Designing a minibinder against a Mor transcription activator domain protein

An arginine at the start of a helix marks this site on the target, a Mor transcription activator domain-containing protein from Acetobacteraceae. The binder set against it is a helical miniprotein of 65 residues. Every structure and every change in binding described here is computed, and none is measured.

Target sequence: MNILPPAQIDWIVADVGEDMALSFVESACGRRIWVPREWRGSDLAMTYGEDIARCLSSHYGGEYIKIPICRAWRILMYRKMGLCIDDIAHRAGADRSWVKKVLANGPYIPPPQQANYRNDPAQLPLF

Starting binder: NGPTLKELLAMPEEEFEANLQEFSERWVRENEPGITEPEAKEDAEELKFYILVGAHPEYQRAAAQ

That arginine is R71. In the starting model it forms salt bridges with binder E32, E39 and D43. The binder's third helix supplies most of the interface: its E46 hydrogen-bonds to the backbone of target R71, A72 and W73, while its F49 and Y50 lie by target L4. Each step mutates the parent sequence, meaning the best binder so far, and is judged against it.

Step 1. A10G is predicted to diminish binding. Binder A10, in the first helix, has no steady target contact, and the variant cannot be placed reliably on the target. Glycine may loosen the helix, but no lost contact explains the result.

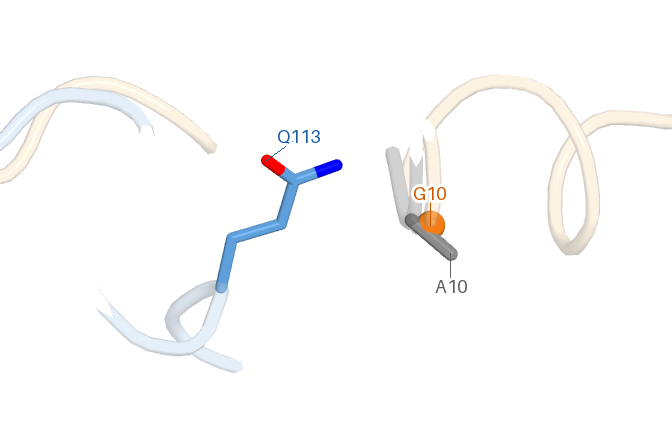
A10G overlaid on the parent's pose near target Q113, with the old side chain gray, the new one orange and target residues blue. Each close-up shows one of several predicted models, with close polar atoms joined by dashes; the description keeps to bonds found in a majority of the models.

Step 2. P12T also diminishes predicted binding. The proline sits in a binder loop without a lasting hold on the target, and the threonine variant has an uncertain pose. Proline restricts the backbone, so it may help to shape this loop.

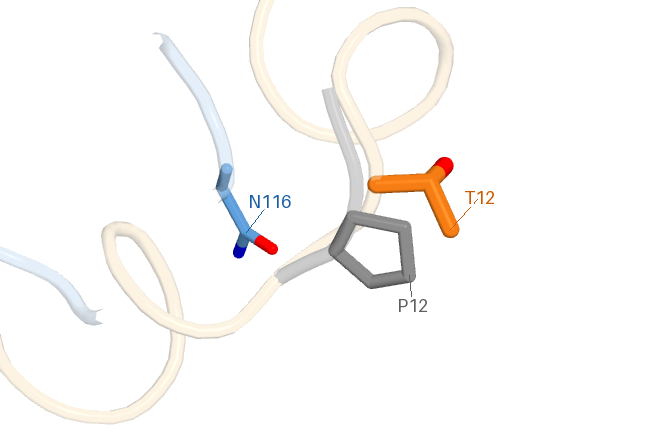
P12T overlaid on the parent's pose, with target N116.

Step 3. A64H is expected to diminish binding. Binder A64, at the end of the third helix, makes no consistent contact, and with histidine there the model finds no dependable arrangement. The contacts offer no explanation.

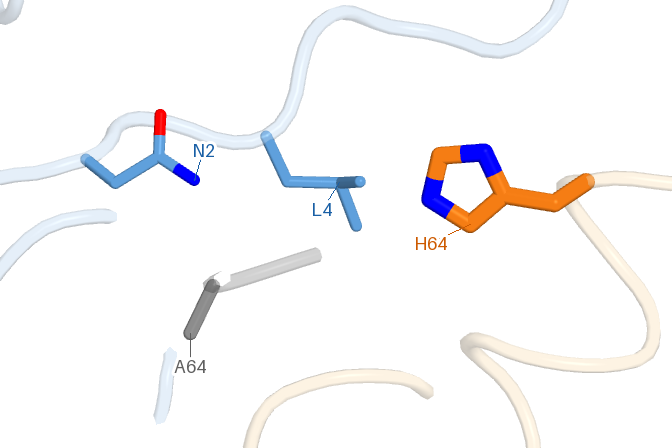
A64H overlaid on the parent's pose, with target N2 and L4.

Step 4. A10M is predicted to diminish binding, so the starting binder remains the parent sequence. The pose is again unresolved. Both a smaller and a larger residue fare worse than alanine, which may suit the binder's own fold here.

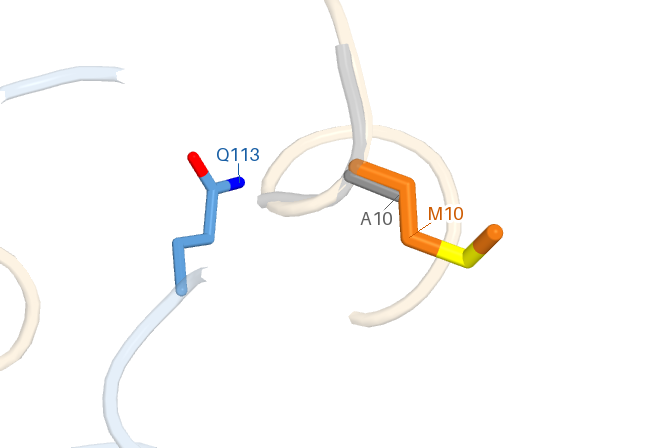
A10M overlaid on the parent's pose, with target Q113.

Step 5. I51T is predicted to boost binding greatly and is carried forward. The isoleucine, in the third helix, has no steady partner, whereas threonine hydrogen-bonds to the backbone of target I109. The pose shifts, bringing binder L5 against target P112, and binder F23 and S24 against target I109. The gain plausibly reflects both the new polar contact and this wider packing.

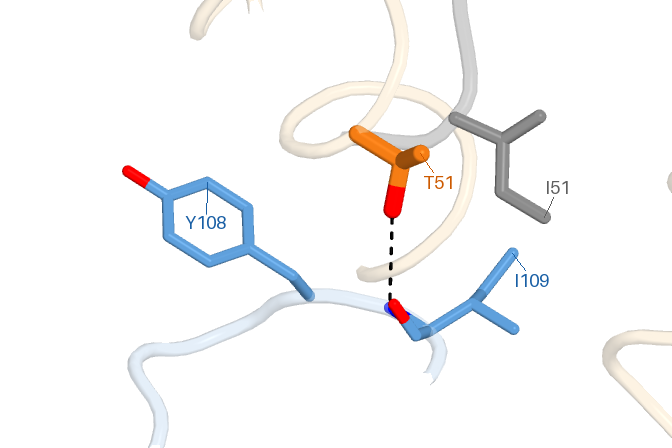
I51T with target Y108 and I109, the old binder overlaid on the new pose.

Step 6. E46D sharply diminishes predicted binding. In the parent sequence, E46 rests against target P6, C70 and A72 and hydrogen-bonds to the backbone of R71, A72 and W73. The aspartate variant has no trustworthy pose. Backbone NH groups in the first turn of a helix lack partners within it and welcome a carboxylate. Aspartate keeps the charge but is one methylene shorter, and probably cannot reach them.

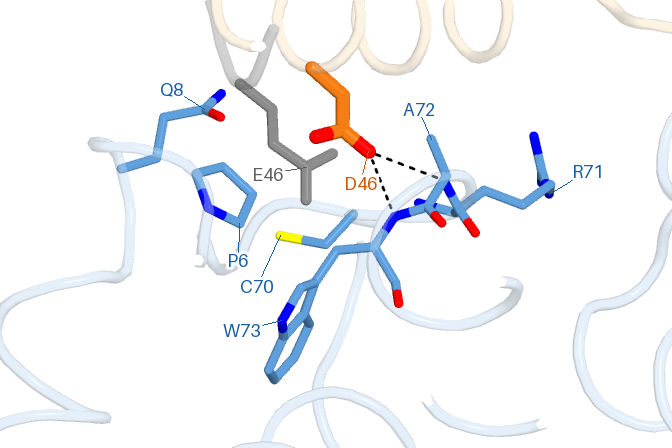
E46D beside target P6, C70, R71, A72 and W73.

Step 7. E46D together with F49Y is also predicted to diminish binding greatly. Binder F49 lies against target L4, P6 and A7 in the parent, but neither new residue can be located with confidence. E46D alone causes a large loss, so this pair shows only that tyrosine does not rescue it.

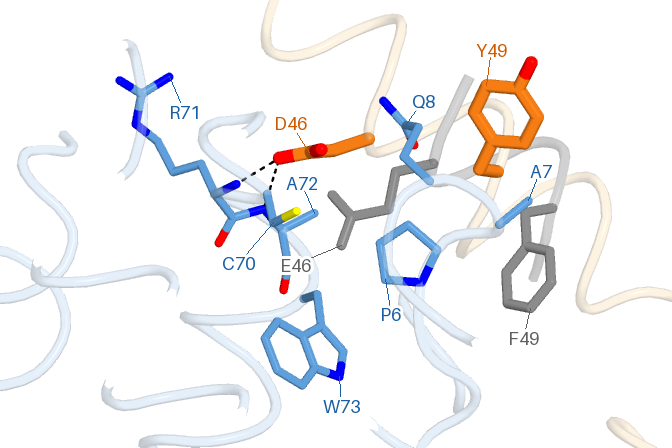
E46D and F49Y with target P6, A7, Q8 and C70 through W73.

Step 8. With E39L, modelled binding is much diminished. Binder E39, in the third helix, forms a salt bridge with target R71. Leucine cannot make one, and the variant settles into no clear pose, which suggests that the charge pair helps to position the binder.

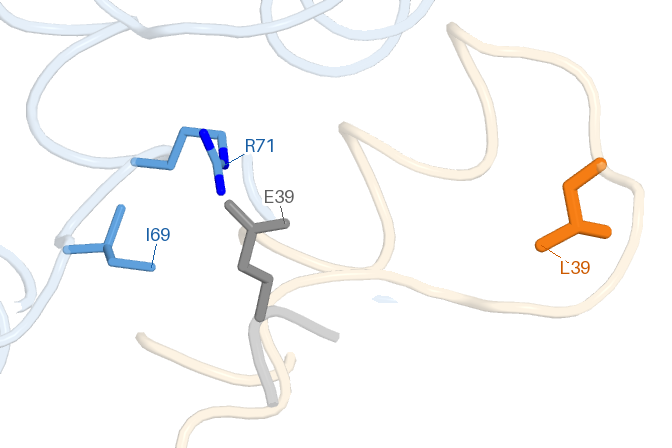
E39L overlaid on the parent's pose, with target I69 and R71.

Step 9. E58D is predicted to diminish binding severely. Binder E58, further along the third helix, lies near the like-charged target D120. Aspartate retains that charge, and the variant's placement is uncertain. The contacts do not account for so large a loss.

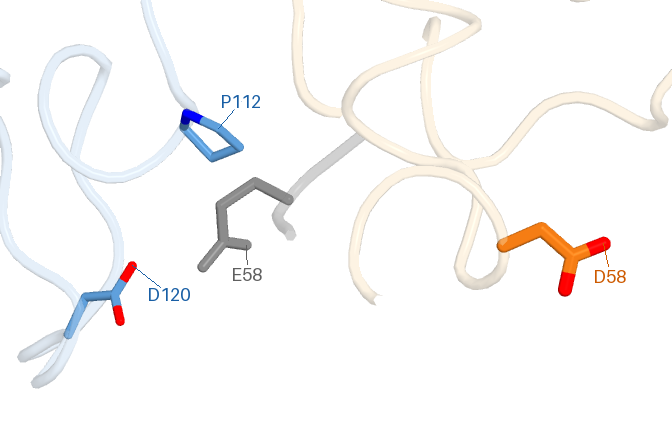
E58D overlaid on the parent's pose, with target P112 and D120.

Step 10. W27Y and H56Y together boost predicted binding, and both enter the parent sequence. In the second helix, binder W27 contacts target K101 and P110, while its replacement meets W98, I109 and P110. In the third helix, binder H56 rests on target P111, while Y56 only grazes Q114. Binder L47 also gains contact with target Y108. The smaller ring at position 27 may fit this surface better, but neither mutation is tested alone.

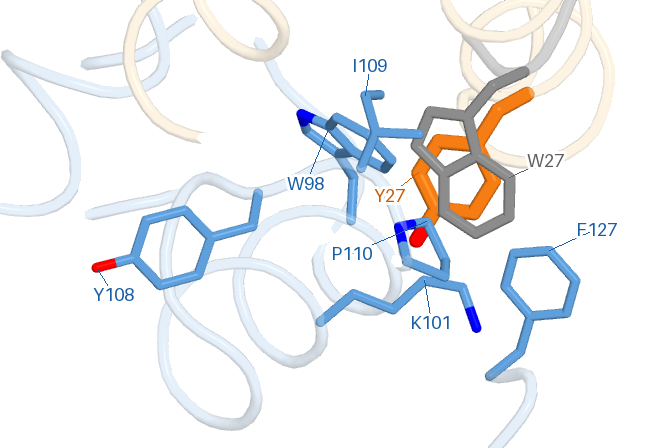
W27Y among target W98, K101, Y108, I109 and P110.

Step 11. L5A with F49Y is expected to diminish binding. Binder L5, in the first helix, only brushes target P110, whereas A5 sits against P112. Binder Y49 keeps the phenylalanine's contacts with target L4 and P6 and adds A7. As the pose shifts, binder A63 reaches target L4, but binder Y27 leaves target P110. Added contacts thus need not improve a design, and the loss cannot be assigned to either mutation.

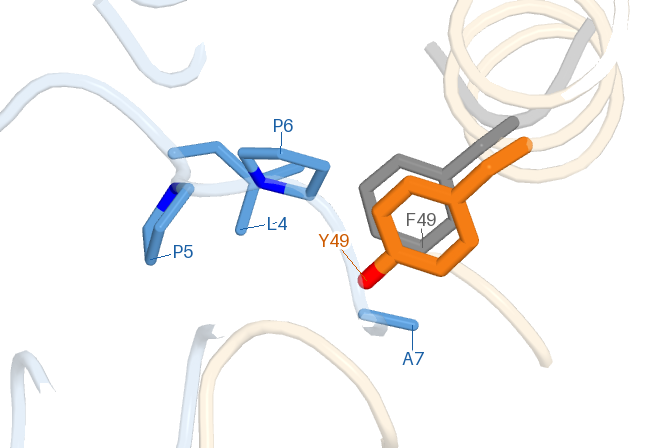
F49Y beside target L4, P5, P6 and A7.

Step 12. E37D is predicted to boost binding and is retained. Neither acid makes a steady target contact from this binder loop, yet the binder adopts a different pose. The shorter side chain might alter the loop leading into the third helix, although its contacts give no evidence of a cause.

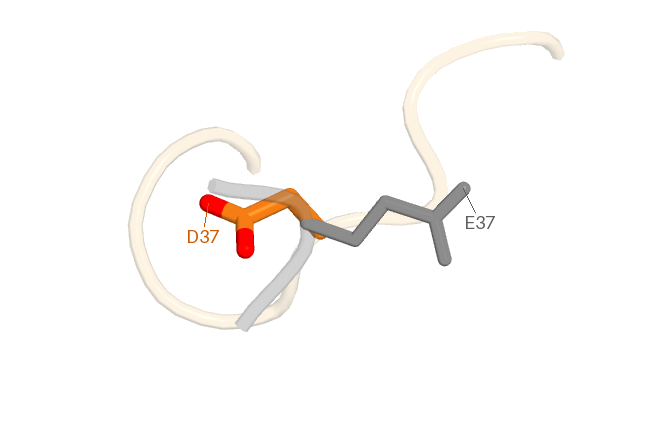
E37D, with no target residue near enough to draw.

Step 13. E22A boosts computed binding further and joins the parent sequence. Position 22, in the second helix, has no stable target partner before or after, but binder E42 gains a hydrogen bond to the backbone of target C70. Alanine favors helices, so the effect may be transmitted through the binder's fold.

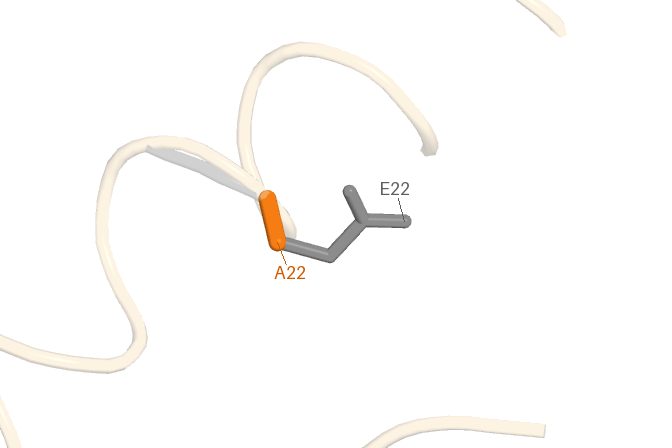
E22A, with no target residue within drawing range.

Step 14. T51S leaves predicted binding about the same, and the parent keeps threonine. In the current pose, binder T51 lies against target N105, while serine just skims N105 and G106. The threonine's methyl group appears to contribute little.

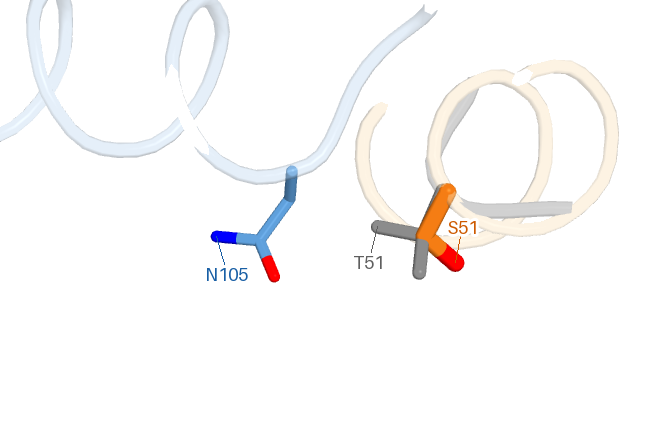
T51S beside target N105.

Step 15. E17P with E42D is predicted to diminish binding greatly. In the second helix, binder P17 keeps the glutamate's contact with target L4 and adds A7 and D10. Binder E42 lies against target P68 and I69 and hydrogen-bonds to the backbone of I69 and C70, all of which D42 gives up. New contacts from binder Y50 and A63 to target I3, and from binder Q60 to target P107, do not compensate. The shorter acid may fall short of the backbone, or proline may disturb its helix, and this step cannot separate the two.

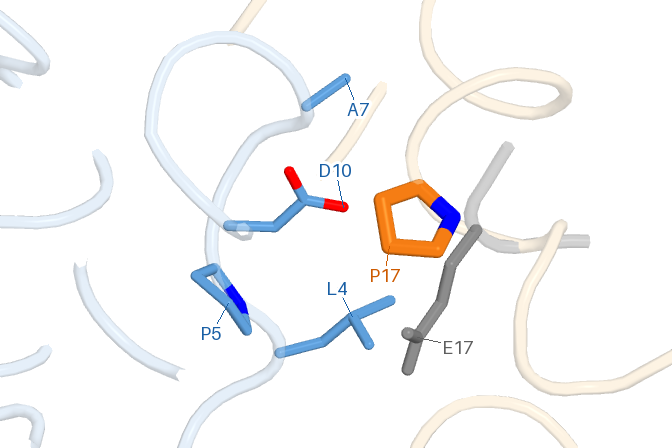
E17P with target L4, P5, A7 and D10, the old binder overlaid on the new pose.

Step 16. L47W diminishes modelled binding. Binder L47, in the third helix, nestles against target W98, K101 and V102. Tryptophan keeps these partners and adds N105, but binder D43 loses target W98 and binder T51 loses target N105. The bulky ring probably displaces its neighbors.

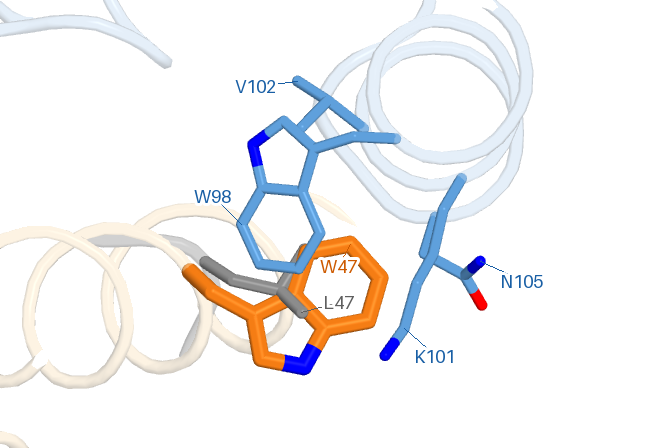
L47W against target W98, K101, V102 and N105.

Step 17. E46W is expected to diminish binding greatly. Tryptophan touches only target P6, giving up the glutamate's hydrogen bonds to the R71, A72 and W73 backbone. Binder E42 also loses its packing against target P68 and I69, and binder Q21 leaves target A7. Taken with E46D, this suggests that the position needs both a carboxylate and glutamate's reach.

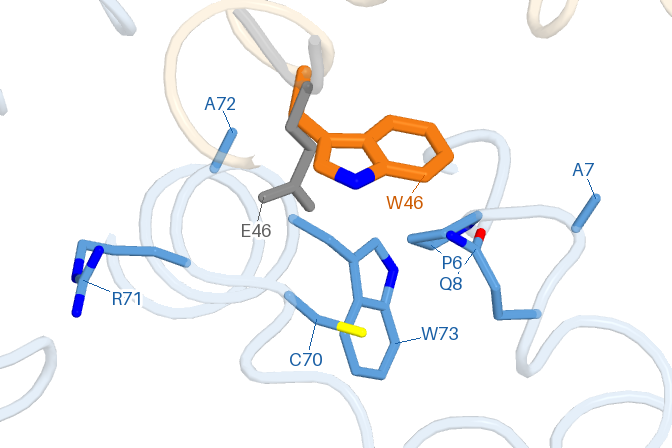
E46W beside target P6, A7, Q8 and C70 through W73.

Step 18. L47D is predicted to diminish binding steeply. Leucine's packing against target W98, K101 and V102 gives way to an undetermined pose. A charge is probably costly against this largely nonpolar patch, more so than the oversized but hydrophobic tryptophan.

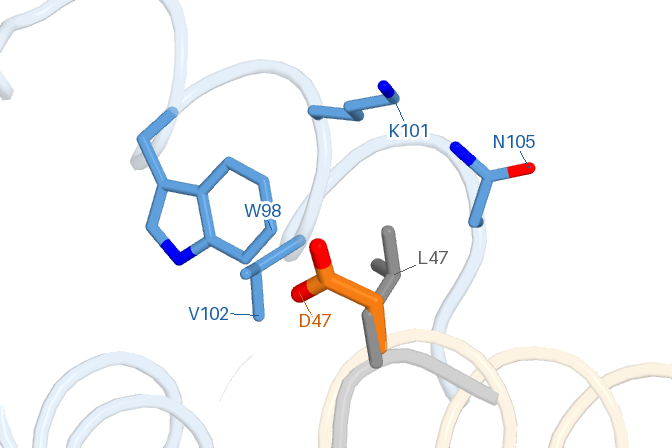
L47D overlaid on the parent's pose, with target W98, K101, V102 and N105.

The best design is the one from step 13, carrying E22A, W27Y, E37D, I51T and H56Y. It is predicted to bind far better than the starting binder, and its interface is modelled with confidence.

Final binder: NGPTLKELLAMPEEEFEANLQAFSERYVRENEPGITDPEAKEDAEELKFYTLVGAYPEYQRAAAQ

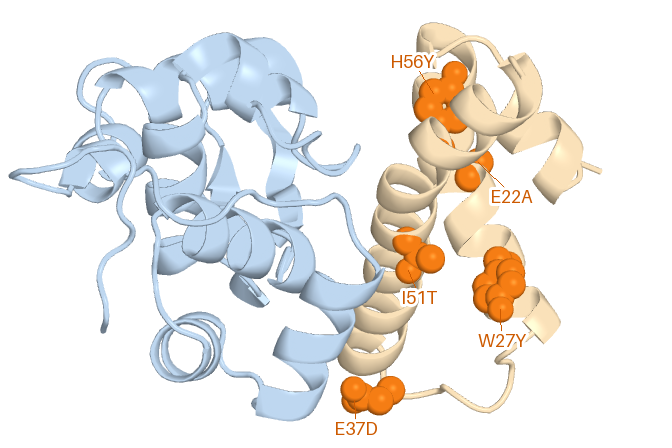
The final complex, with the target pale blue, the binder pale orange and side chains that differ from the start as orange spheres.

The predictions favor a binder helix that presents acidic side chains around target R71. Binder E39 and D43 pair with the arginine's charge, E42 bonds to the backbone of target I69 and C70, and E46 caps the target helix at R71 through W73. Beside these, the models favor a medium-sized hydrophobic residue at binder position 47, facing target W98, K101 and V102, and a small hydroxyl-bearing one at position 51. Aromatic and nonpolar residues complete the face: binder F49 covers target L4 and P6, binder Y50 meets target A72, W73, L76 and P107 while bonding to the L4 backbone, and binder V53 rests on target P107.

The predictions disfavor shortening or replacing binder E46, removing the charge of E39, putting bulk or an acid in place of L47, and combining a proline at 17 with a shorter acid at 42. Positions away from the interface also deserve testing, since they move predicted binding in both directions.